# A nanobody against a YdhK family protein

A tryptophan, flanked by a lysine and a histidine and followed closely by a run of acidic residues, marks the site on this YdhK family protein from Bacilli. The binder was a nanobody, a single antibody domain with three variable loops (CDR1, CDR2 and CDR3) on a framework.

Target sequence, possibly one domain of the protein: INEIEGNRKEYKKGDKVTLNADHMAGMKNSPATIVEIQKGPAYMVNYQPTNGGKQVTNHKWVAEDEIEKR

Starting nanobody: QVQLQESGGGLVQAGGSLRLSCAASGQTSSIIYVGWFRQAPGKEREFVALINWKKGKPYYADSVQGRFTISRDNAETTVYLQMNSLKPEDTAVYYCAAMAVSSSDGNRASEYWGQGTQVTVSS

Structure prediction before any mutation:
Amino acid sequence: INEIEGNRKEYKKGDKVTLNADHMAGMKNSPATIVEIQKGPAYMVNYQPTNGGKQVTNHKWVAEDEIEKR
Amino acid sequence: QVQLQESGGGLVQAGGSLRLSCAASGQTSSIIYVGWFRQAPGKEREFVALINWKKGKPYYADSVQGRFTISRDNAETTVYLQMNSLKPEDTAVYYCAAMAVSSSDGNRASEYWGQGTQVTVSS
């Protein structure tokens, strides 16, 4: 496969990830868990905001390139 | 608040093309993502395509990659789904959905849905 290796990530329900998107206050660099598995690049997540806010549950959506394994 | 209105559904022969439109109104500056989902009778609603509102980056389900294109018209706050090489299995009600920052709690997002538009692909 000639695709850049970093673009071949598939995440599963329950995977622990770090969010690198800033859609919401406190989202960037937050620890998160994959809640919903899609055939494709969009995920629902639970995450703990870095600004001390309450855990956000069932946030729709983050894209595959906005998350990293932790 | 964000309101969404789909249009462009209809009957088309297999191999044909159709373009769906989703007009967004209200507090559209708060939108993070807009996407398309579909639901065939007796099946769960499934993801089709998503576009990052500000960055314009598109994402697709594997089943439509290469055949469907999602895009945004900046001037009119409208999102399109261009559907090419349609197959009978693409038959479904197509829903436009938006995820936007909540006006009542800026630490949460709210989801908004259109009423759906029927796409029927005959063989």

Every structure and outcome here came from comparing predicted interfaces, and nothing was measured. Residues are numbered sequentially along each chain, without an antibody numbering scheme. All mutations were in the nanobody, and each trial was built on and compared with the best design so far.

## The His23 loop and the acidic patch

Trial 1 made Tyr33→Thr/Asn52→Ser. Tyr33, in CDR1, had packed on the target's His23 and Glu66 and hydrogen-bonded to the latter, while Asn52, in CDR2, only grazed Glu66. The modelled interface improved, and this became the best design so far. Thr33 kept only the His23 contact, and Ser52 brushed the same histidine. The nanobody shifted, bringing its Ile32 onto the target's Met24 and His59 but giving up polar bonds to the target's Asp65. Smaller side chains may have allowed a better seating, though neither mutation can be credited alone.

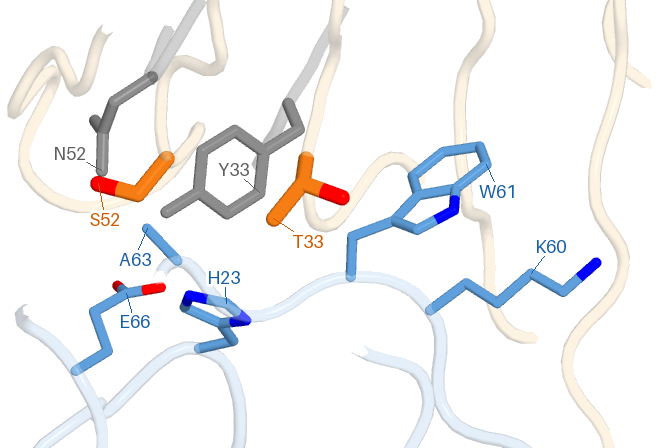
Tyr33→Thr/Asn52→Ser near the target's His23, Trp61 and Glu66, with old side chains in gray, new ones in orange and target residues in blue. Dashes in these pictures mark polar contacts in a single prediction; the text counts only contacts that most of the models share.

Trial 2 combined Tyr59→Leu/Ala98→Pro. Tyr59, in CDR2, had lain across the target's Ala63, Asp65 and Glu66, with a hydrogen bond to Glu66. Ala98, at the base of CDR3, had barely reached the target's Trp61. The modelled interface deteriorated sharply, and no reliable arrangement of the complex emerged. Leucine offers neither a flat ring nor a hydroxyl, and proline may have disturbed the strand leading into CDR3.

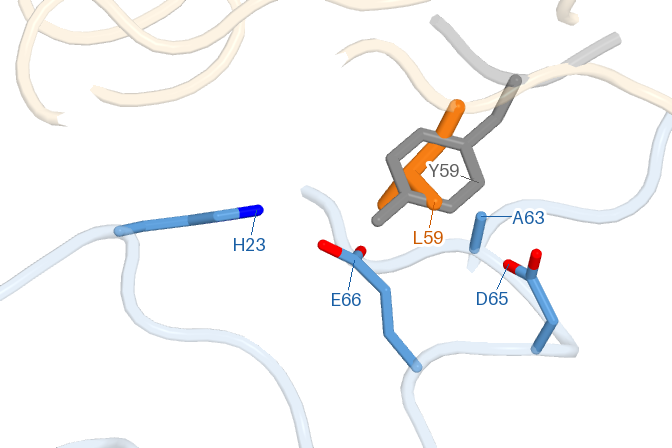
Tyr59→Leu beside the target's His23, Ala63, Asp65 and Glu66.

In trial 3, Thr33→Pro replaced a residue that rested on the target's His23. This time the modelled interface deteriorated, and the nanobody could not be placed with confidence. Proline restricts the backbone and removes its amide hydrogen, which may have suited the end of CDR1 poorly.

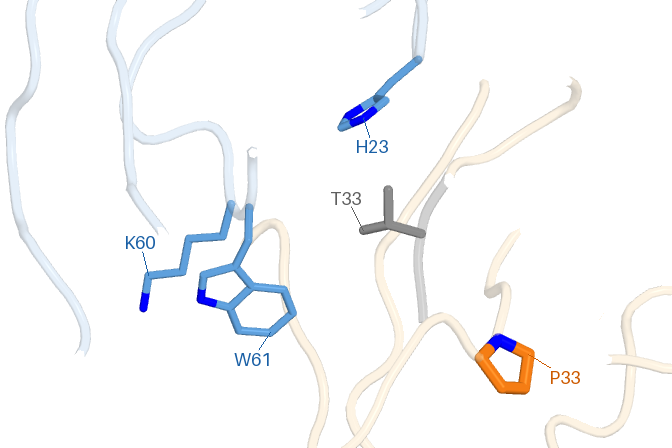
Thr33→Pro laid onto the earlier design's pose, near the target's His23, Lys60 and Trp61.

Trial 4 introduced Thr33→Tyr/Met99→Gln, at the His23 contact and at a CDR3 methionine that packed on the target's Lys60. Together they made the modelled interface deteriorate. Tyr33 packed on the target's His23 and Trp61 and regained its bond to Glu66, while Gln99 hydrogen-bonded to the target's His59 and the backbone of Lys60 and Trp61. The pose shifted, however, and the nanobody's Ile32 left the target's Met24 and His59. The new polar bonds apparently did not repay the lost packing.

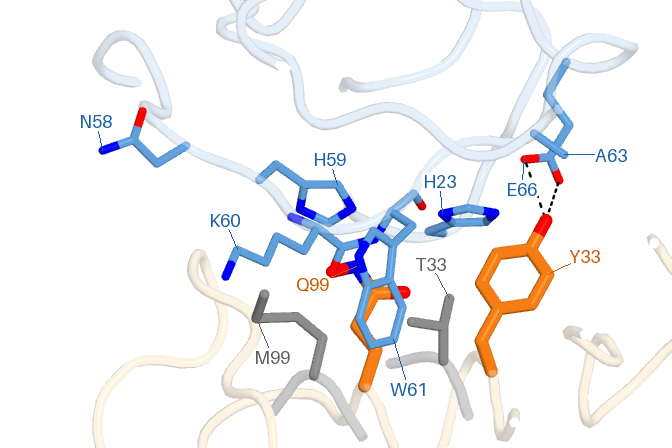
Thr33→Tyr/Met99→Gln among the target's His23, His59, Lys60, Trp61 and Glu66.

Trial 5 paired Ile32→Ala/Tyr59→Leu. Ile32, in CDR1, had covered the target's His23, Met24 and His59, and Tyr59 had occupied the acidic patch of Asp65 and Glu66. The modelled interface deteriorated, leaving no dependable pose. Both mutations trimmed side chains with broad contacts, so either could have been responsible.

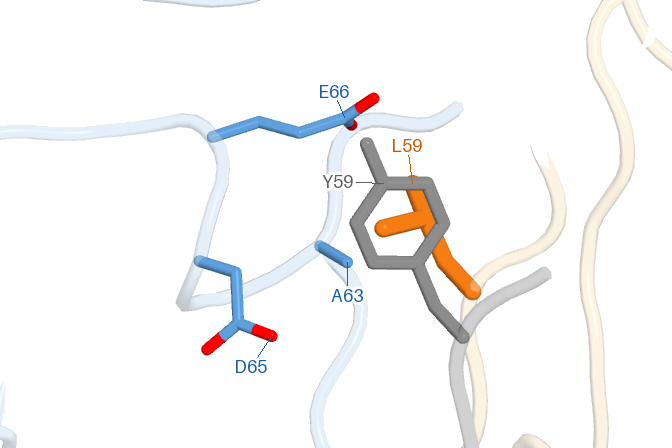
Tyr59→Leu next to the target's Ala63, Asp65 and Glu66.

Trial 6 changed the same two contact residues with Ile32→Ser/Tyr59→Trp. The result was a deterioration of the modelled interface. Ser32 reached only the target's His23, and Trp59 only its Ala63. The nanobody's Lys57 formed a salt bridge with the target's Asp65, but its Lys55 came close to the like-charged Lys28 of the target. Serine was probably too small to cover the same surface, and the larger ring did not reproduce tyrosine's contacts with the acids.

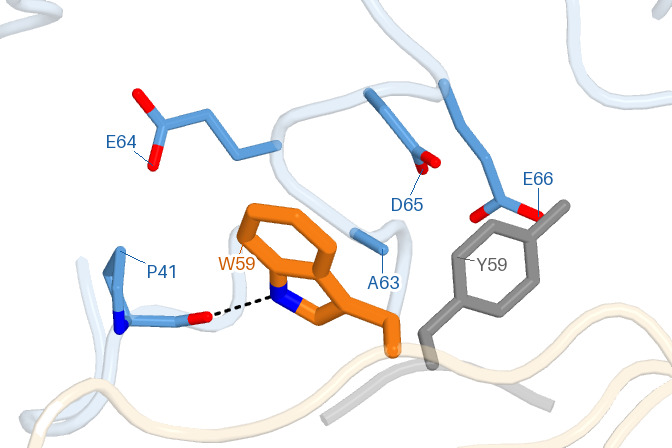
Tyr59→Trp near the target's Pro41, Ala63, Asp65 and Glu66.

## CDR2 and the surface around Lys60

Trial 7 made the single mutation Trp53→Phe, at a CDR2 position with no consistent contact with the target. The modelled interface improved greatly, and Phe53 was carried forward in the best design so far. It made no steady contact either. Elsewhere, the nanobody's Ala61 settled on the target's Gly40, and its Ile32 left the target's His59. These small changes do not explain so large a gain, although a smaller ring might have altered how the loops sat together.

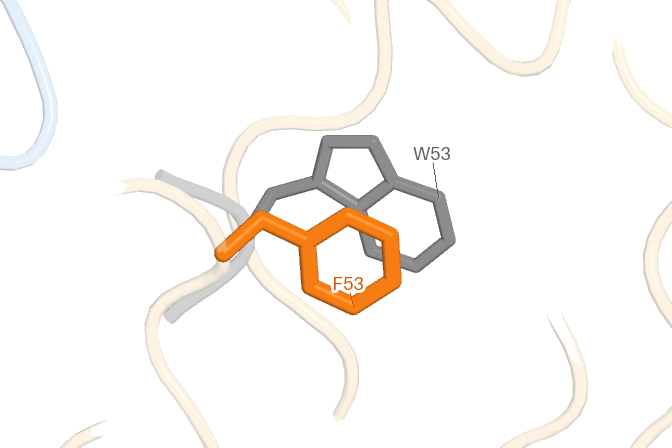
Trp53→Phe, with no target residue close enough to be drawn.

Trial 8 tested Met99→Gln/Asn107→Tyr in CDR3. Met99 had by then been packing on the target's Lys60 and Trp61, and Asn107 had lightly touched its Met24 and Val56. A large deterioration of the modelled interface followed. Gln99 bonded to the target's backbone at Asn58 and Lys60 but no longer packed on Trp61. Tyr107 packed on Met24 and Val56 and bonded to the target's His59. Losing nonpolar cover over the tryptophan may have outweighed these additions, though the tyrosine could also have carried a cost.

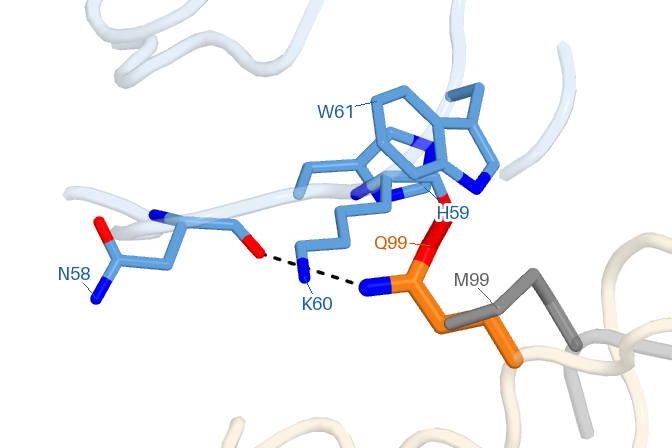
Met99→Gln beside the target's Asn58, His59, Lys60 and Trp61.

Trial 9 brought in Tyr59→Lys/Glu111→Gln. Tyr59 had still been on the acidic patch, and Glu111, in CDR3, had formed a salt bridge with the target's Lys60. The modelled interface deteriorated markedly. Lys59 lay on the same target residues as the tyrosine and made a salt bridge with Asp65, while Gln111 held Lys60 by a neutral hydrogen bond. One charge pair had been traded for another, and the new one presumably could not replace both the ring and the original pair.

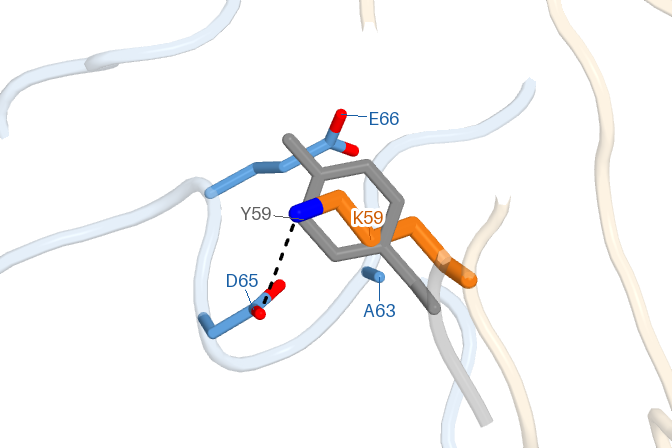
Tyr59→Lys facing the target's Ala63, Asp65 and Glu66.

Trial 10, Met99→Phe/Glu111→Trp, altered both the packing on the target's Lys60 and Trp61 and the salt bridge to Lys60. The modelled interface deteriorated severely, with no trustworthy placement of the nanobody. Two rigid rings may have crowded this spot, and the lysine had also lost its acidic partner.

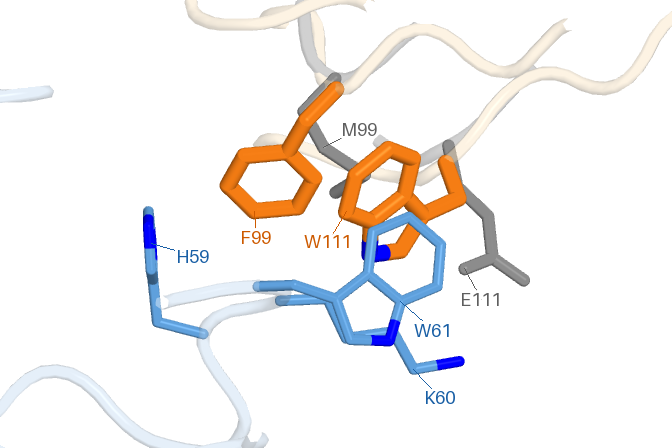
Met99→Phe/Glu111→Trp laid onto the earlier design's pose, near the target's His59, Lys60 and Trp61.

## Around Met24 and His59

Trial 11 was Val101→Arg, at a CDR3 residue that just reached the target's Met24. On its own, this mutation made the modelled interface deteriorate steeply. Arg101 packed on Met24 but found no salt bridge or hydrogen bond. A likely reason is that a charged group, which is costly to strip of water, had been placed beside a nonpolar side chain.

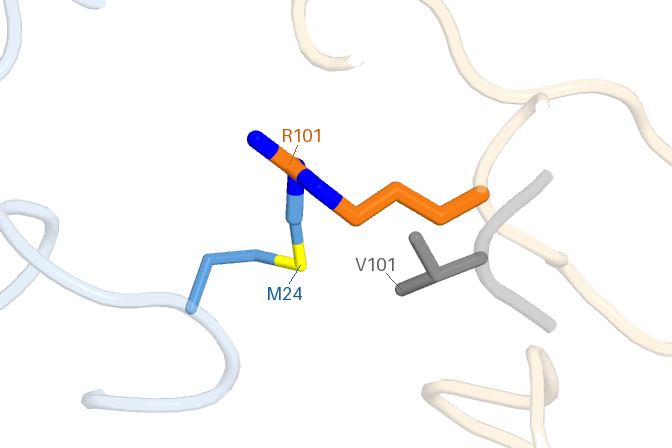
Val101→Arg beside the target's Met24.

Trial 12 combined Ile32→Leu/Tyr59→Ile. Ile32 had packed on the target's Met24, and Tyr59 on its Ala63, Asp65 and Glu66. The modelled interface deteriorated heavily, and the predicted pose became uncertain. Leucine is a mild substitute for isoleucine, so suspicion falls more on the lost tyrosine, but the two were not separated.

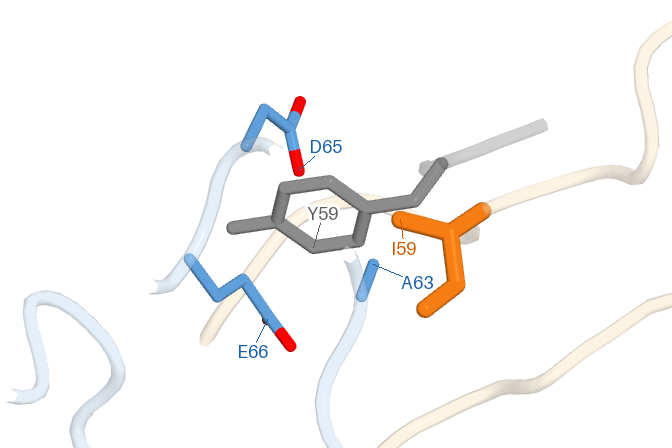
Tyr59→Ile near the target's Ala63, Asp65 and Glu66.

In trial 13, Ala109→Pro changed a CDR3 residue that had no lasting contact with the target. The modelled interface deteriorated. Pro109 only skimmed the target's Thr57, Asn58 and His59. The nanobody's Ile32 regained His59, while its Ala61 left the target's Gly40. With the neighbouring residues as they were, proline may have stiffened the loop without seating it.

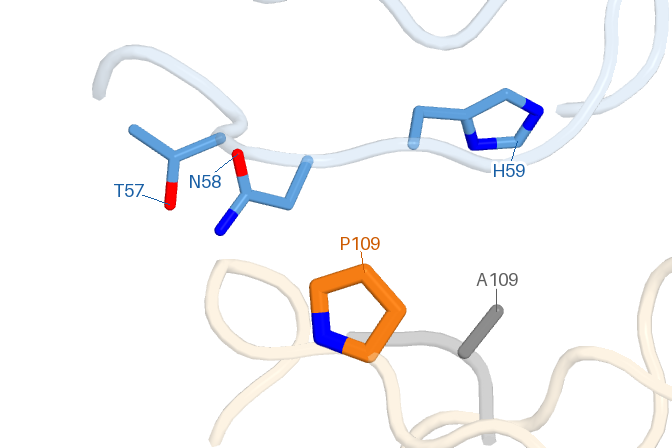
Ala109→Pro alongside the target's Thr57, Asn58 and His59.

Trial 14 made Ser52→Asn/Met99→Gln. Ser52 had lacked a steady contact, whereas Met99 had covered the target's Lys60 and Trp61. There was a pronounced deterioration in the modelled interface. Asn52 packed on the target's His23, and Gln99 packed on Lys60 and bonded to its backbone but did not hold Trp61. All three designs with Gln99 had now lost ground despite new hydrogen bonds. That suggested a preference for methionine, although each had carried a second mutation.

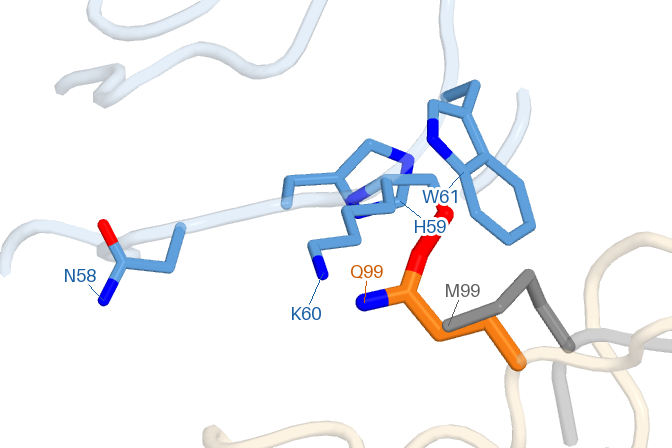
Met99→Gln near the target's Asn58, His59, Lys60 and Trp61.

## The loop edges and the Thr57 backbone

Trial 15 introduced Ser29→Leu, at a CDR1 position that did not regularly touch the target. Here the modelled interface deteriorated. Leu29 also stayed clear of the target, and the only notable change was that the nanobody's Ile32 gained packing on the target's His23. The contacts do not account for this result.

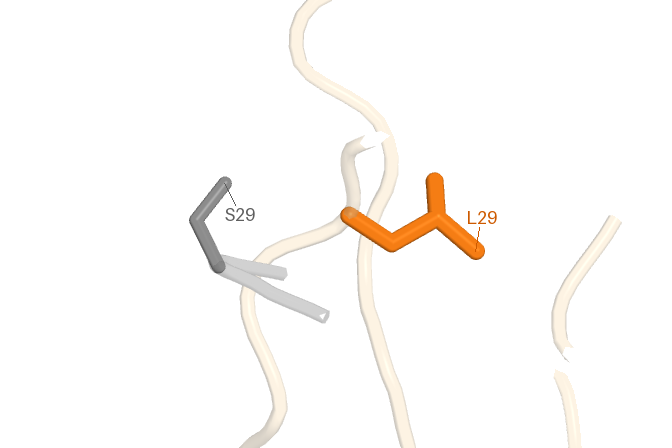
Ser29→Leu, with the old binder laid onto the new pose and no target residue close enough to be drawn.

Trial 16 joined two conservative mutations, Thr33→Ser/Arg108→Lys. Thr33 had packed on the target's His23, and Arg108, in CDR3, had grazed its Met24. With this pair, the modelled interface deteriorated. Lys108 grazed Met24 much as arginine had, but Ser33 lost steady contact with the target. Threonine's methyl group may have been what let a small residue reach the histidine.

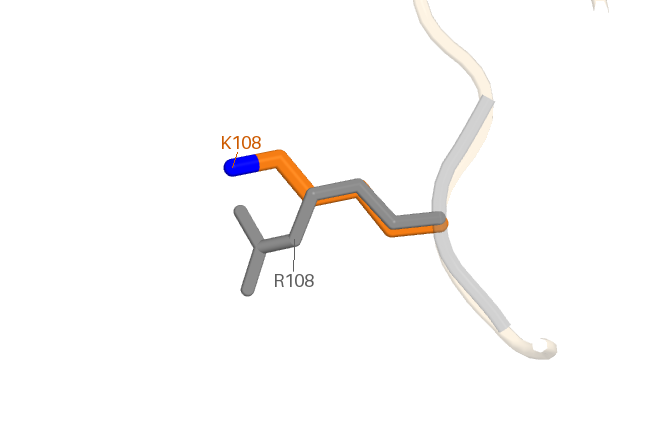
Arg108→Lys, with no target residue near enough to be shown.

Trial 17 changed adjacent CDR3 residues with Arg108→Gly/Ala109→Pro. The arginine had made only a glancing contact with the target's Met24, and the alanine had made no steady one. The modelled interface improved, and both mutations entered the best design so far. Gly108 and the nanobody's existing Gly106 formed backbone-to-backbone hydrogen bonds with the target's Thr57, and Pro109 packed on its His59. Since the same proline had done harm alone in trial 13, the gain depended on Gly108, which was never tested by itself. Glycine's flexibility probably let the loop lie along the target's backbone in a shape that proline could support.

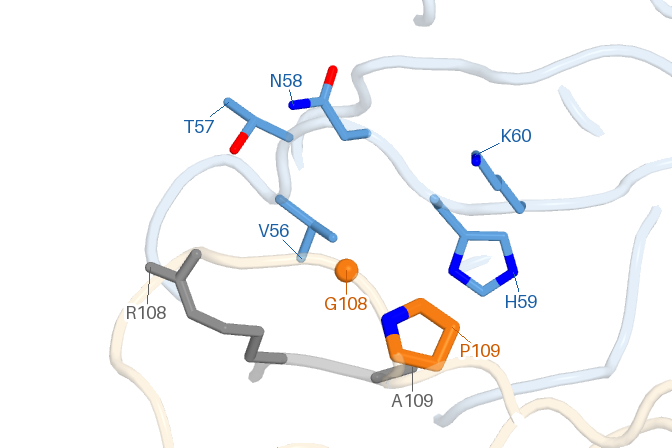
Arg108→Gly/Ala109→Pro along the target's Val56 to Lys60, with the old binder laid onto the new pose.

Trial 18 paired Ser29→Leu/Glu111→Ile. Ser29 had stayed away from the target, while Glu111 had kept its salt bridge with the target's Lys60. The modelled interface deteriorated by a wide margin. Leu29 again made no steady contact, and Ile111 packed on the target's Lys60 and Trp61 without any charge pairing. The nanobody's Met99 left Trp61, and its Gly106 lost its bonds to the target's Thr57. The glutamate may therefore have helped position CDR3, though Leu29 had been unfavorable before and could share the blame.

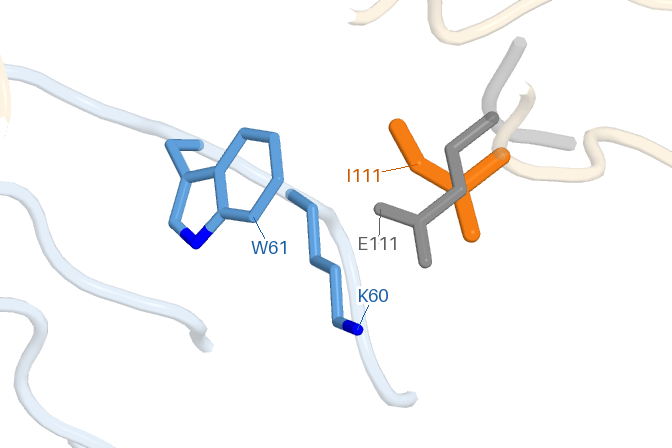
Glu111→Ile against the target's Lys60 and Trp61.

Trial 19 tested Ser52→His/Gly106→Asn. In this design Ser52 had hydrogen-bonded to the target's Asp22, and Gly106 had bonded through its backbone to the target's Thr57. The modelled interface deteriorated substantially. His52 packed on and bonded to the target's His23 and Glu66, while the nanobody's Thr33 lost its hold on His23. Asn106 touched the target's Lys54 and kept a bond to Thr57, but the backbone-to-backbone pairing at that position was gone. Larger residues had seemingly disturbed two close fits.

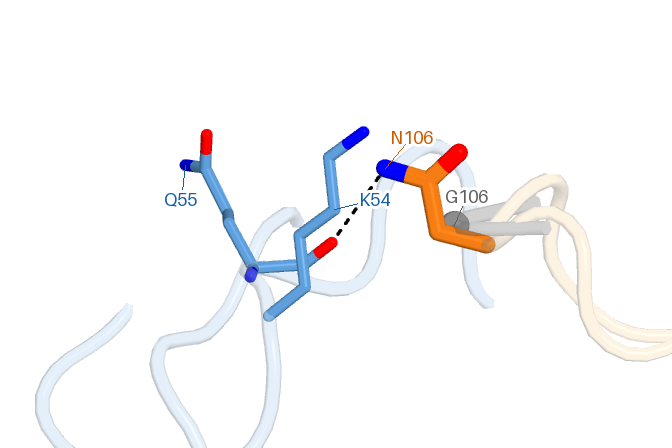
Gly106→Asn near the target's Lys54 and Gln55.

## The whole interface

The best design overall came from trial 17 and carried Tyr33→Thr/Asn52→Ser/Trp53→Phe/Arg108→Gly/Ala109→Pro. Its modelled interface was confidently predicted and greatly improved over the start.

Final nanobody: QVQLQESGGGLVQAGGSLRLSCAASGQTSSIITVGWFRQAPGKEREFVALISFKKGKPYYADSVQGRFTISRDNAETTVYLQMNSLKPEDTAVYYCAAMAVSSSDGNGPSEYWGQGTQVTVSS

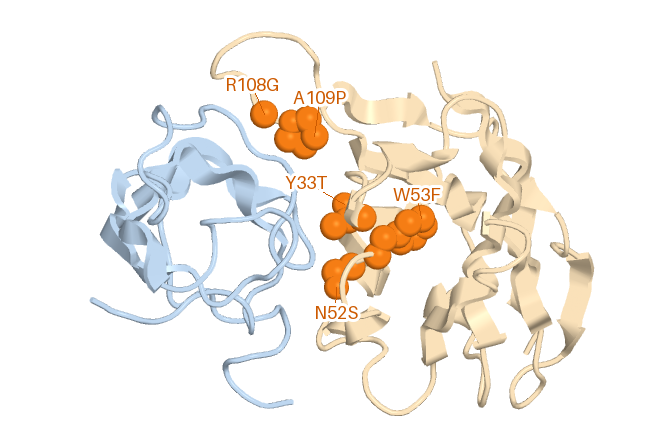
The final complex, with the target in pale blue, the nanobody in pale orange and side chains that differ from the start as orange spheres.

At the target's Lys60 and Trp61, the predictions favor a flexible nonpolar side chain, the nanobody's Met99, beside an acidic partner for the lysine, Glu111. Over the target's Ala63, Asp65 and Glu66 they favor Tyr59. Every design that replaced one of these three fared worse, although always with a second mutation present.

Around the target's Asp22, His23 and Met24, the predictions favor small polar residues at nanobody positions 33 and 52, namely threonine and serine, with nonpolar Ile32 and Val101 against the methionine. Along the target's Thr57 and His59, they favor backbone pairing by Gly106 and Gly108, with Pro109 only in the company of Gly108. Phenylalanine was strongly preferred to tryptophan at position 53, without direct contact. The framework, whose contacts here were never mutated, supplied the rest: the nanobody's Phe37 lay on the target's Gln38 and Trp61, and its residues 44 to 47 ran along the target's Gln38 to Ala42.

The predictions argue against arginine at nanobody position 101, proline at 33, leucine at 29, and probably bulky rings crowded around the target's Lys60. They also caution against trading nonpolar packing for extra side-chain hydrogen bonds, an exchange that repeatedly accompanied a poorer modelled interface.